Researcher: A phenylalanine sits on a loop amid the helices of this site, on a putative transcriptional regulator from Clostridia.

The target sequence: MYSKTSEVKKRMQKIRMMSYFIEATQKIIEEQGFENVTIRKVSDIAGYNSATIYNYFENLEHLVFFASMKYLREYSRNLSSYTKGARNSLEKYLNIWSAFCRYSFERPQVFYTIFFDKFSCSLPDIVEQYYEIFSEELGEHKDSTLLMLQKKNIYARNKAILEDCVAEGYIRADDIDAINEMSMLIYQSLLSRVVDGQASYNADEASSKTLEYLKRILISYQVDEKVTRAFEN

The starting minibinder: SDEKFLEVLMEIIRENIDSKDTKGYSEEQKKKFLKRYEEIEKKAKEGDEKALVLLIFAFIFTGGKPLIERVLQ

A model of the two together, with the target as the first chain:
Amino acid sequence: MYSKTSEVKKRMQKIRMMSYFIEATQKIIEEQGFENVTIRKVSDIAGYNSATIYNYFENLEHLVFFASMKYLREYSRNLSSYTKGARNSLEKYLNIWSAFCRYSFERPQVFYTIFFDKFSCSLPDIVEQYYEIFSEELGEHKDSTLLMLQKKNIYARNKAILEDCVAEGYIRADDIDAINEMSMLIYQSLLSRVVDGQASYNADEASSKTLEYLKRILISYQVDEKVTRAFEN
Amino acid sequence: SDEKFLEVLMEIIRENIDSKDTKGYSEEQKKKFLKRYEEIEKKAKEGDEKALVLLIFAFIFTGGKPLIERVLQ
Repeated sequence: MYSKTSEVKKRMQKIRMMSYFIEATQKIIEEQGFENVTIRKVSDIAGYNSATIYNYFENLEHLVFFASMKYLREYSRNLSSYTKGARNSLEKYLNIWSAFCRYSFERPQVFYTIFFDKFSCSLPDIVEQYYEIFSEELGEHKDSTLLMLQKKNIYARNKAILEDCVAEGYIRADDIDAINEMSMLIYQSLLSRVVDGQASYNADEASSKTLEYLKRILISYQVDEKVTRAFEN
Repeated sequence: SDEKFLEVLMEIIRENIDSKDTKGYSEEQKKKFLKRYEEIEKKAKEGDEKALVLLIFAFIFTGGKPLIERVLQ
């Protein structure tokens, strides 16, 4: 018997199919590595032909983007352990970056896909909606850190945590966009070099380089030597 | 079937609430998570598209137990 629930069944089938392809993709990433994800392998695990994937995703990169979201969650839910001992916004900023580098340089292709690839210009609205309901997963971040974790793009995320450094007088408000852009271009370049195999350094070295350059940027823009003094303590 | 899919998805979500992803949460916090997921499931059964998408996103985030194998049983 036909009913108006036909649209409900179509939407449910779409979600179910997307879930199968995402699960298959996540399995390949965990067992074989990011570089081994192919449409054929995903299709074989999910039990459908390759053409079926394109009914639900534009291409492999689109599918991989959604499959990668669980690694963003791993970073996000563990961030509080890096920030809870921070004495000021500068320490909090650098501790957040230390955590981000640890998670992202361990899985550089994944995090490049999340933040810098074709589909990453904005995280889906669903990420914000999820954390509005389940904010407890982020721990005790009831300030700019929580706002940062809800931002859709990485430039907005970094700016949100830099704003506390402006408020506490480490850097000027007029300089925040320049600091943000320089910081993100440096990080993206380092991440991209690791992804492309053009770097001669490992994840720990990439993290150290990133943090070193971020500190130099902050010192270059500091107010009344406040950043220099904070680093001496 | 779609009803089977939702049953399995919610079963996985319930298992994940007690997993390492929620270690350190109080029993009250776990009950709040479960209640919120059950409210979302109810809306999904009624055809609310936002609820359906939110359930799949929760599955994506949790990286839980095998969905494909359970639904095909």

Modeller: That is target F134. Every structure and effect on binding here is a prediction, presumably a reasonable guess, but never a measurement. Mutated positions belong to the binder, and their contacts to the target. Each design is built on and compared with the reference, the best so far.

Researcher: Take E to W at position 49, in helix 3. The glutamate lies against target R11.

Modeller: Predicted binding is far weaker, with no reliable pose. The arginine probably prefers an acidic neighbour to a bulky ring.

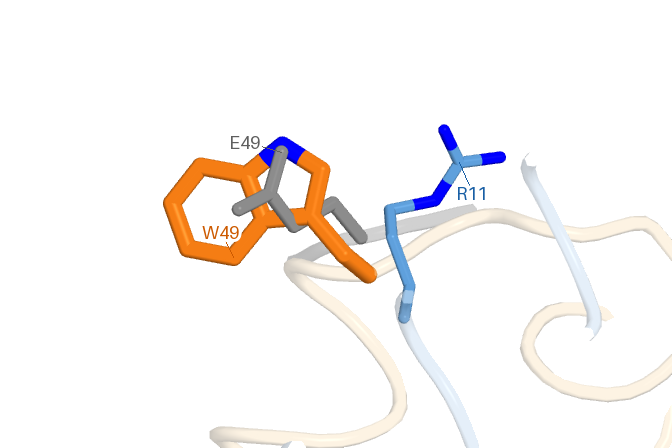
E to W at position 49 near target R11, with the old side chain gray, the new orange and target residues blue. These views use one predicted model apiece and draw its polar contacts as dashes; the description keeps to bonds found in a majority of the models.

Researcher: And F to A at position 61? This helix 3 ring meets M69, R73, Y130 and Y131.

Modeller: That gives weaker predicted binding and an uncertain placement. A methyl group presumably cannot fill the ring's space.

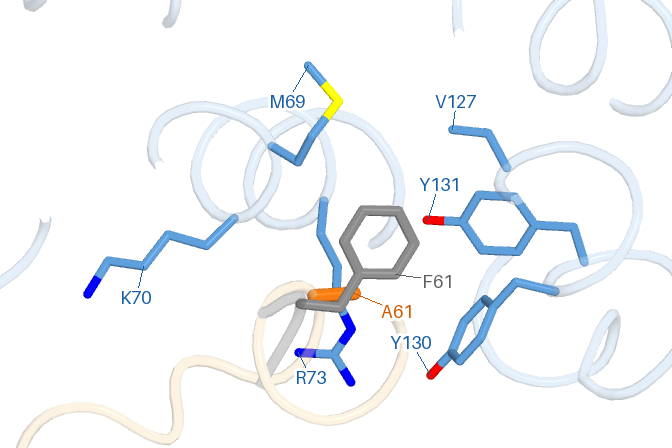
F to A at position 61, among target M69, R73, Y130 and Y131.

Researcher: What about F to L at position 5, where helix 1 rests on M12, I15, R16 and S19?

Modeller: Predicted binding becomes much weaker, and no clear complex emerges. Leucine is hydrophobic too, so the ring's breadth may matter.

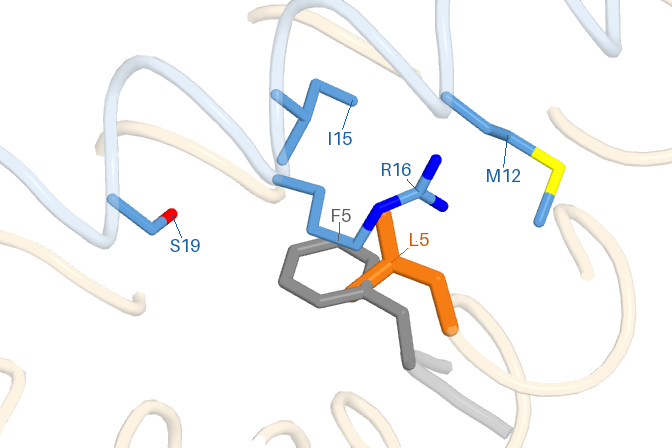
F to L at position 5, facing target M12, I15, R16 and S19.

Researcher: How does E to L at position 49 fare, replacing the glutamate beside R11?

Modeller: Far weaker predicted binding, without a dependable pose. Leucine and tryptophan both lack the charge, a likelier explanation than bulk alone.

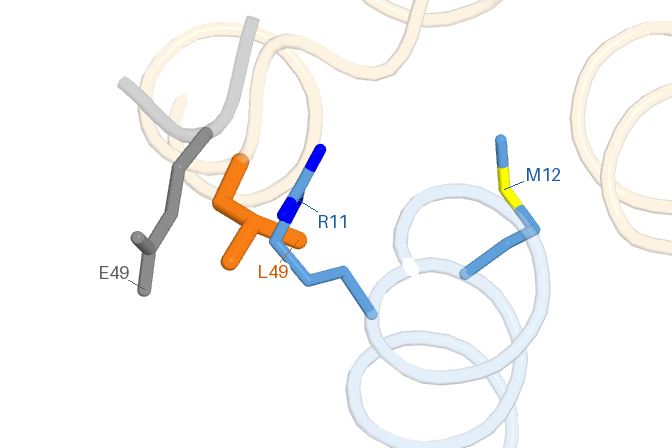
E to L at position 49, near target R11 and M12.

Researcher: Combine F to S at position 33, E to R at position 49, L to E at position 54 and F to Y at position 59. The originals touch, respectively, F134 and E136; R11; Y130 and I133; and E23.

Modeller: Together they make predicted binding much weaker and the pose uncertain. Lost hydrophobic contact and repulsion from R11 are plausible, but no mutation is isolated.

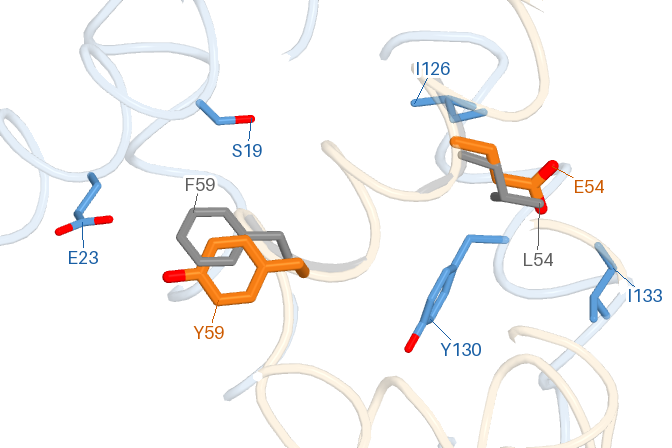
F to Y at position 59 and L to E at position 54, with target E23, Y130 and I133.

Researcher: And F to E at position 61, the ring among M69, R73 and the two tyrosines?

Modeller: Predicted binding is far weaker, a bigger loss than with alanine. The new contacts are unresolved, but burying a charge probably adds to the cost.

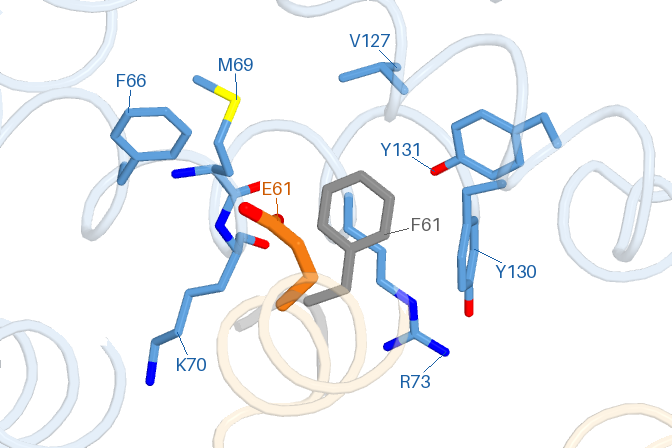
F to E at position 61, with target F66, M69, R73, Y130 and Y131.

Researcher: What of L to H at position 6? That helix 1 leucine only grazes M12.

Modeller: It yields weaker predicted binding and no trustworthy pose. So slight a contact does not explain the loss.

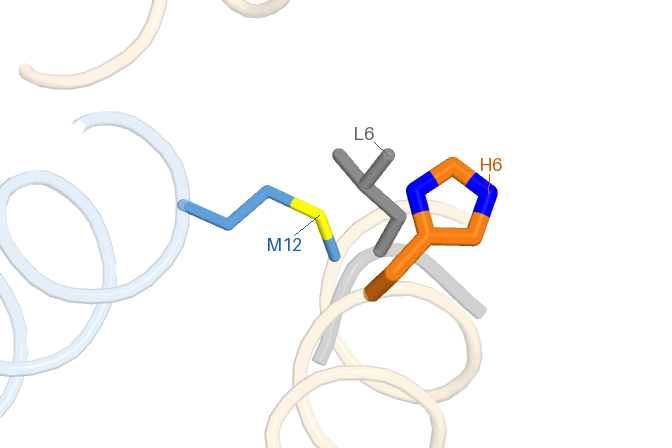
L to H at position 6, beside target M12.

Researcher: Consider D to I at position 21, Y to M at position 25, Y to L at position 37 and I to M at position 60. The aspartate engages R73 and R77, the first tyrosine E136 and E137, the second Y130 and F134, and the isoleucine I22, Q26 and F66.

Modeller: Predicted binding is essentially unchanged, so the reference stays. Binder I21 meets E137, M25 still lies against both glutamates, L37 brushes F134, and M60 keeps only I22. New backbone hydrogen bonds from binder K20 to R73 and binder K23 to R77 may offset the losses.

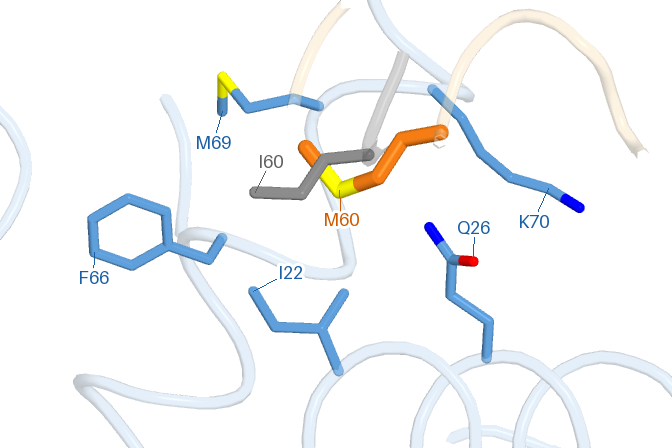
I to M at position 60, near target I22, Q26 and F66.

Researcher: And I to S at position 40, where helix 2 leans on F134?

Modeller: Weaker binding is predicted, with the placement in doubt. A small polar serine probably covers that ring poorly.

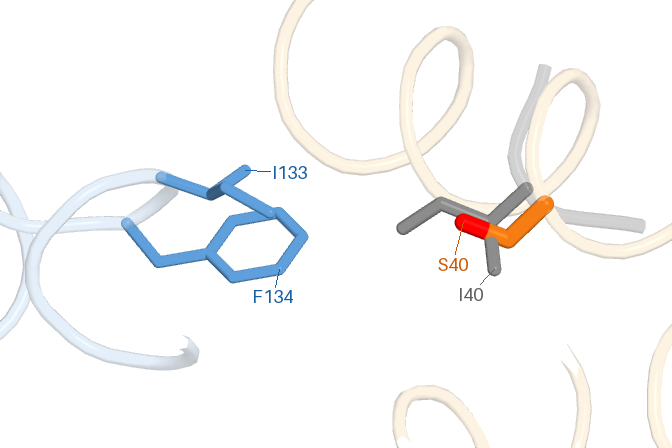
I to S at position 40, near target I133 and F134.

Researcher: What about R to V at position 36? This helix 2 arginine lies along I133 and F134, hydrogen-bonds to the I133 backbone and forms a salt bridge with E136.

Modeller: Predicted binding turns much weaker, and the pose is unreliable. Valine likely lacks both the reach and the polar groups needed.

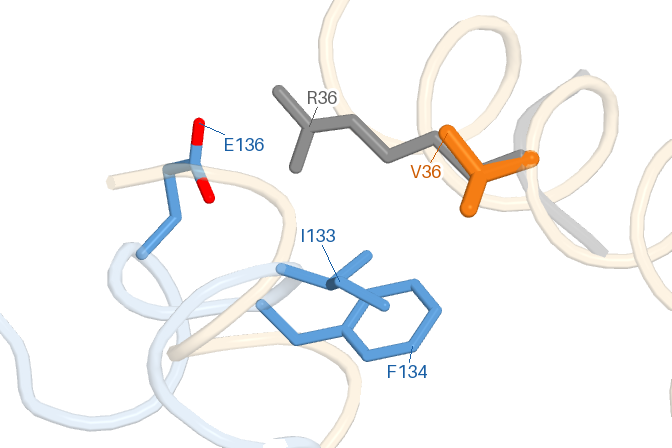
R to V at position 36, with target I133, F134 and E136.

Researcher: And F to S at position 61, again the ring against M69, R73, Y130 and Y131?

Modeller: As with alanine, predicted binding is weaker and the complex poorly defined. Both probably leave a gap, without glutamate's added charge penalty.

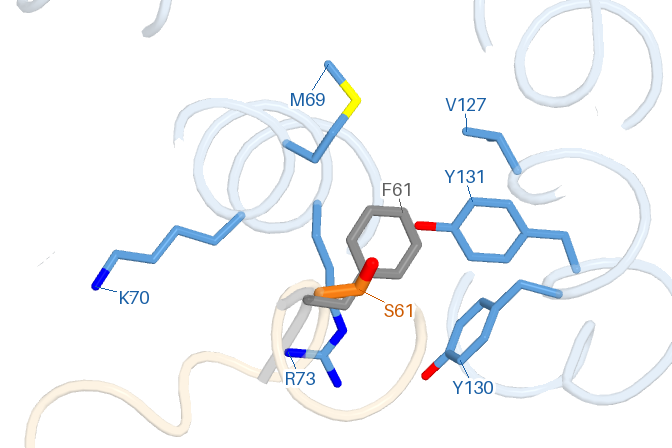
F to S at position 61, among target M69, R73, Y130 and Y131.

Researcher: How about R to D at position 36, replacing the partner of E136?

Modeller: Predicted binding is weaker, with no settled pose. Reversing the charge costs less than valine does, so charge alone cannot explain this position.

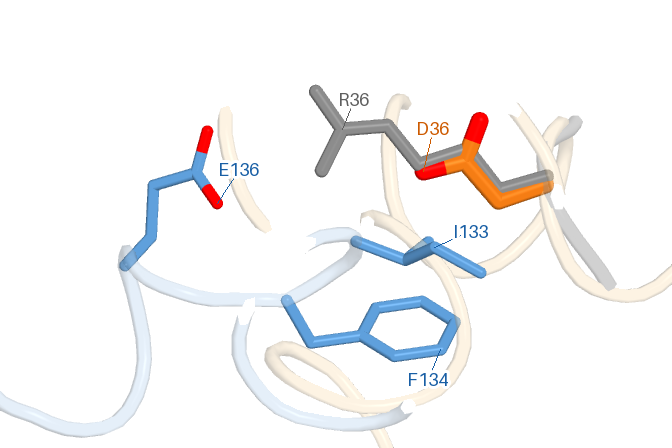
R to D at position 36, facing target I133, F134 and E136.

Researcher: Take F to E at position 5, R to V at position 36, K to Y at position 45 and G to Q at position 47. The phenylalanine covers the I15 patch, the arginine pairs with E136, the lysine skims V8, and the glycine backbone bonds to R11.

Modeller: Much weaker predicted binding results, and the contacts cannot be trusted. The valine is damaging even alone; the others' shares are unknown.

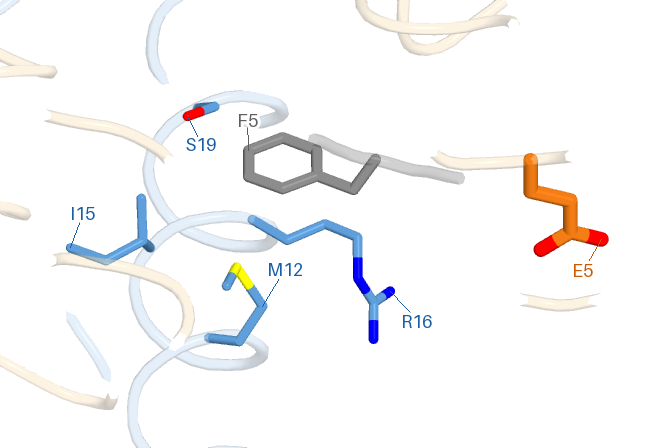
F to E at position 5, with target M12, I15, R16 and S19.

Researcher: And F to I at position 59, where helix 3 rests against E23?

Modeller: Predicted binding is far weaker, leaving no convincing pose. A flat ring may cover the glutamate's carbon chain better than branched isoleucine can.

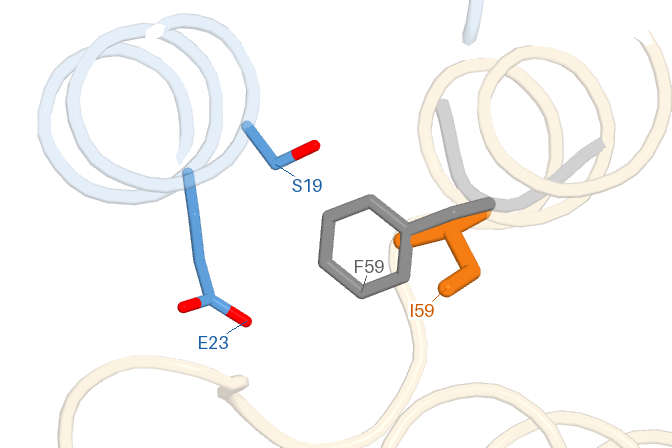
F to I at position 59, near target S19 and E23.

Researcher: What about D to L at position 21? This loop aspartate forms a salt bridge with R73 and a backbone hydrogen bond with R77.

Modeller: Predicted binding is far stronger, and this becomes the reference. The leucine lies on F134 and makes a backbone bond with R73. Binder K20, K23 and Y25 gain hydrogen bonds to R73, R77 and E137, respectively, while binder Y37 leaves Y130 and F134. Covering F134 from the loop may be the key, since the earlier isoleucine design gains similar backbone bonds without that contact or any benefit, though its other mutations blur the comparison.

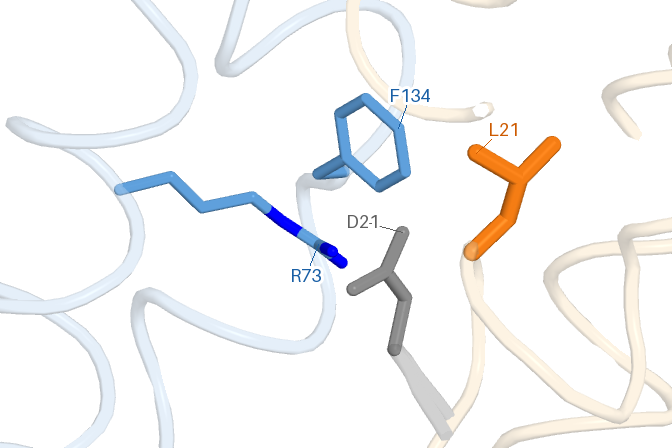
D to L at position 21, with target R73 and F134.

Researcher: And V to F at position 53? In this reference, the helix 3 valine scarcely reaches I15 and Q129.

Modeller: Stronger predicted binding makes this the reference. The ring settles against F66 and Q129, probably filling space that valine leaves open.

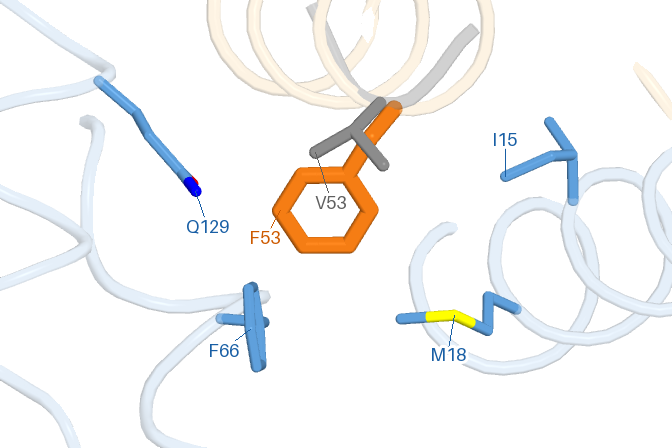
V to F at position 53, among target I15, M18, F66 and Q129.

Researcher: Consider L to Q at position 54, I to L at position 56, F to L at position 57 and L to K at position 72. The first three originals touch, respectively, I133; I15 and M18; and F66, I126, Q129 and I133. The fourth has no consistent partner.

Modeller: Predicted binding is stronger, and all four carry forward. The glutamine keeps I133 and hydrogen-bonds to E132. Binder L56 adds S19 and I22, binder L57 retains Q129 and I133, and the lysine grazes A46 and G47. Binder V71 also gains contact with Y20. Helix 3 may fit better, but no single mutation earns the credit.

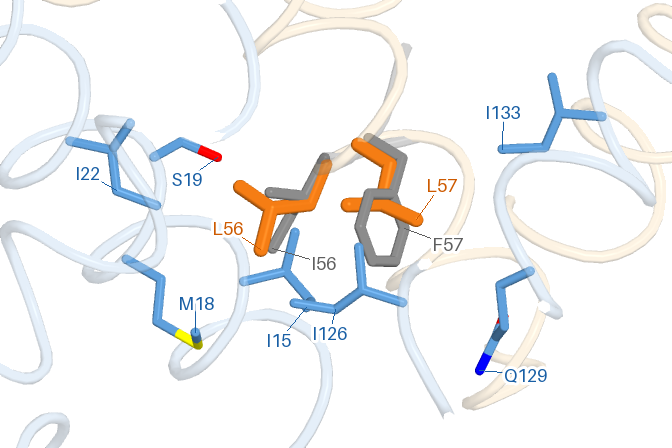
F to L at position 57 and I to L at position 56, with target I15, I22, Q129 and I133.

Researcher: What of R to K at position 36, F to H at position 59, I to R at position 68 and K to E at position 72? The arginine bonds to E132, I133, S135 and E136, and the phenylalanine meets S19 and E23. In helix 4, the isoleucine touches Y20, E23, I45 and A46, and the lysine skims A46 and G47.

Modeller: Predicted binding is weaker, so the reference stands. Binder K36 keeps S135 and E136 but loses the bonds to the target backbone. The histidine hydrogen-bonds to E23, and binder E72 brushes Y20. Binder R68 gives up E23 and I45 while reaching Y48 and bonding to the A46 and G47 backbone. The new polar contacts apparently do not repay the losses, though individual effects are inseparable.

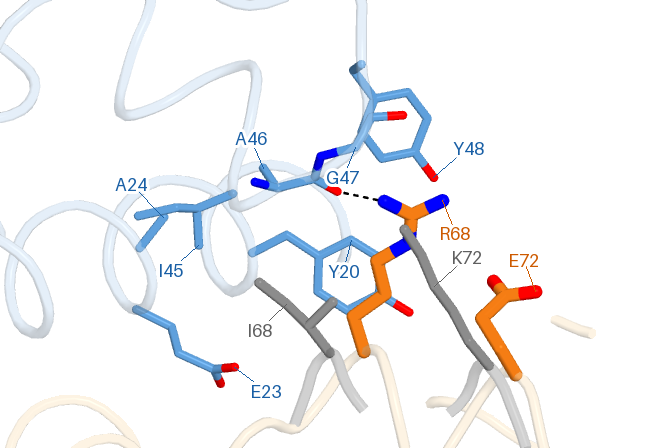
I to R at position 68 and K to E at position 72, near target Y20, E23, A46, G47 and Y48.

Researcher: Which design is best overall?

Modeller: The one carrying L21, F53, Q54, L56, L57 and K72, with a confidently modelled interface and far stronger predicted binding than the start.

Its sequence: SDEKFLEVLMEIIRENIDSKLTKGYSEEQKKKFLKRYEEIEKKAKEGDEKALFQLLLAFIFTGGKPLIERVKQ

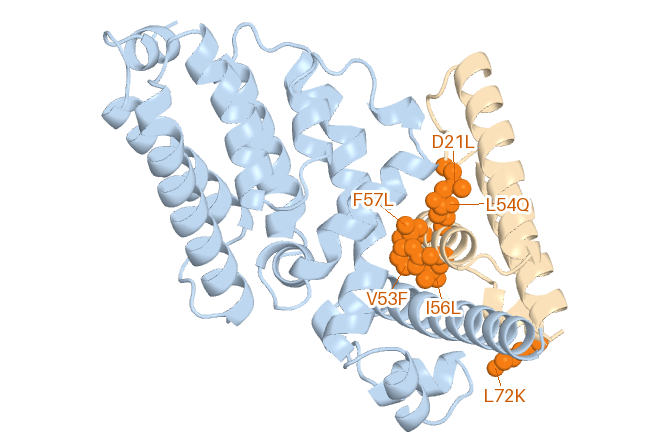
The whole final complex, target pale blue and binder pale orange, with side chains that differ from the start as orange spheres.

Researcher: What does this target want from a binder?

Modeller: The predictions favor phenylalanines at positions 5, 53, 59 and 61 against the target's helices, and leucine at position 21 on F134. They favor arginine at position 36 for E136 and the nearby backbone, and glutamate at position 49 beside R11. Hydrophobic residues suit positions 6 and 40, at least in the starting design, while binder Q54, L56, L57 and K72 are supported only as a group. They argue against shrinking the rings at positions 5, 59 and 61, putting an acid at position 61, or trading the charges at positions 36 and 49 for hydrophobic side chains.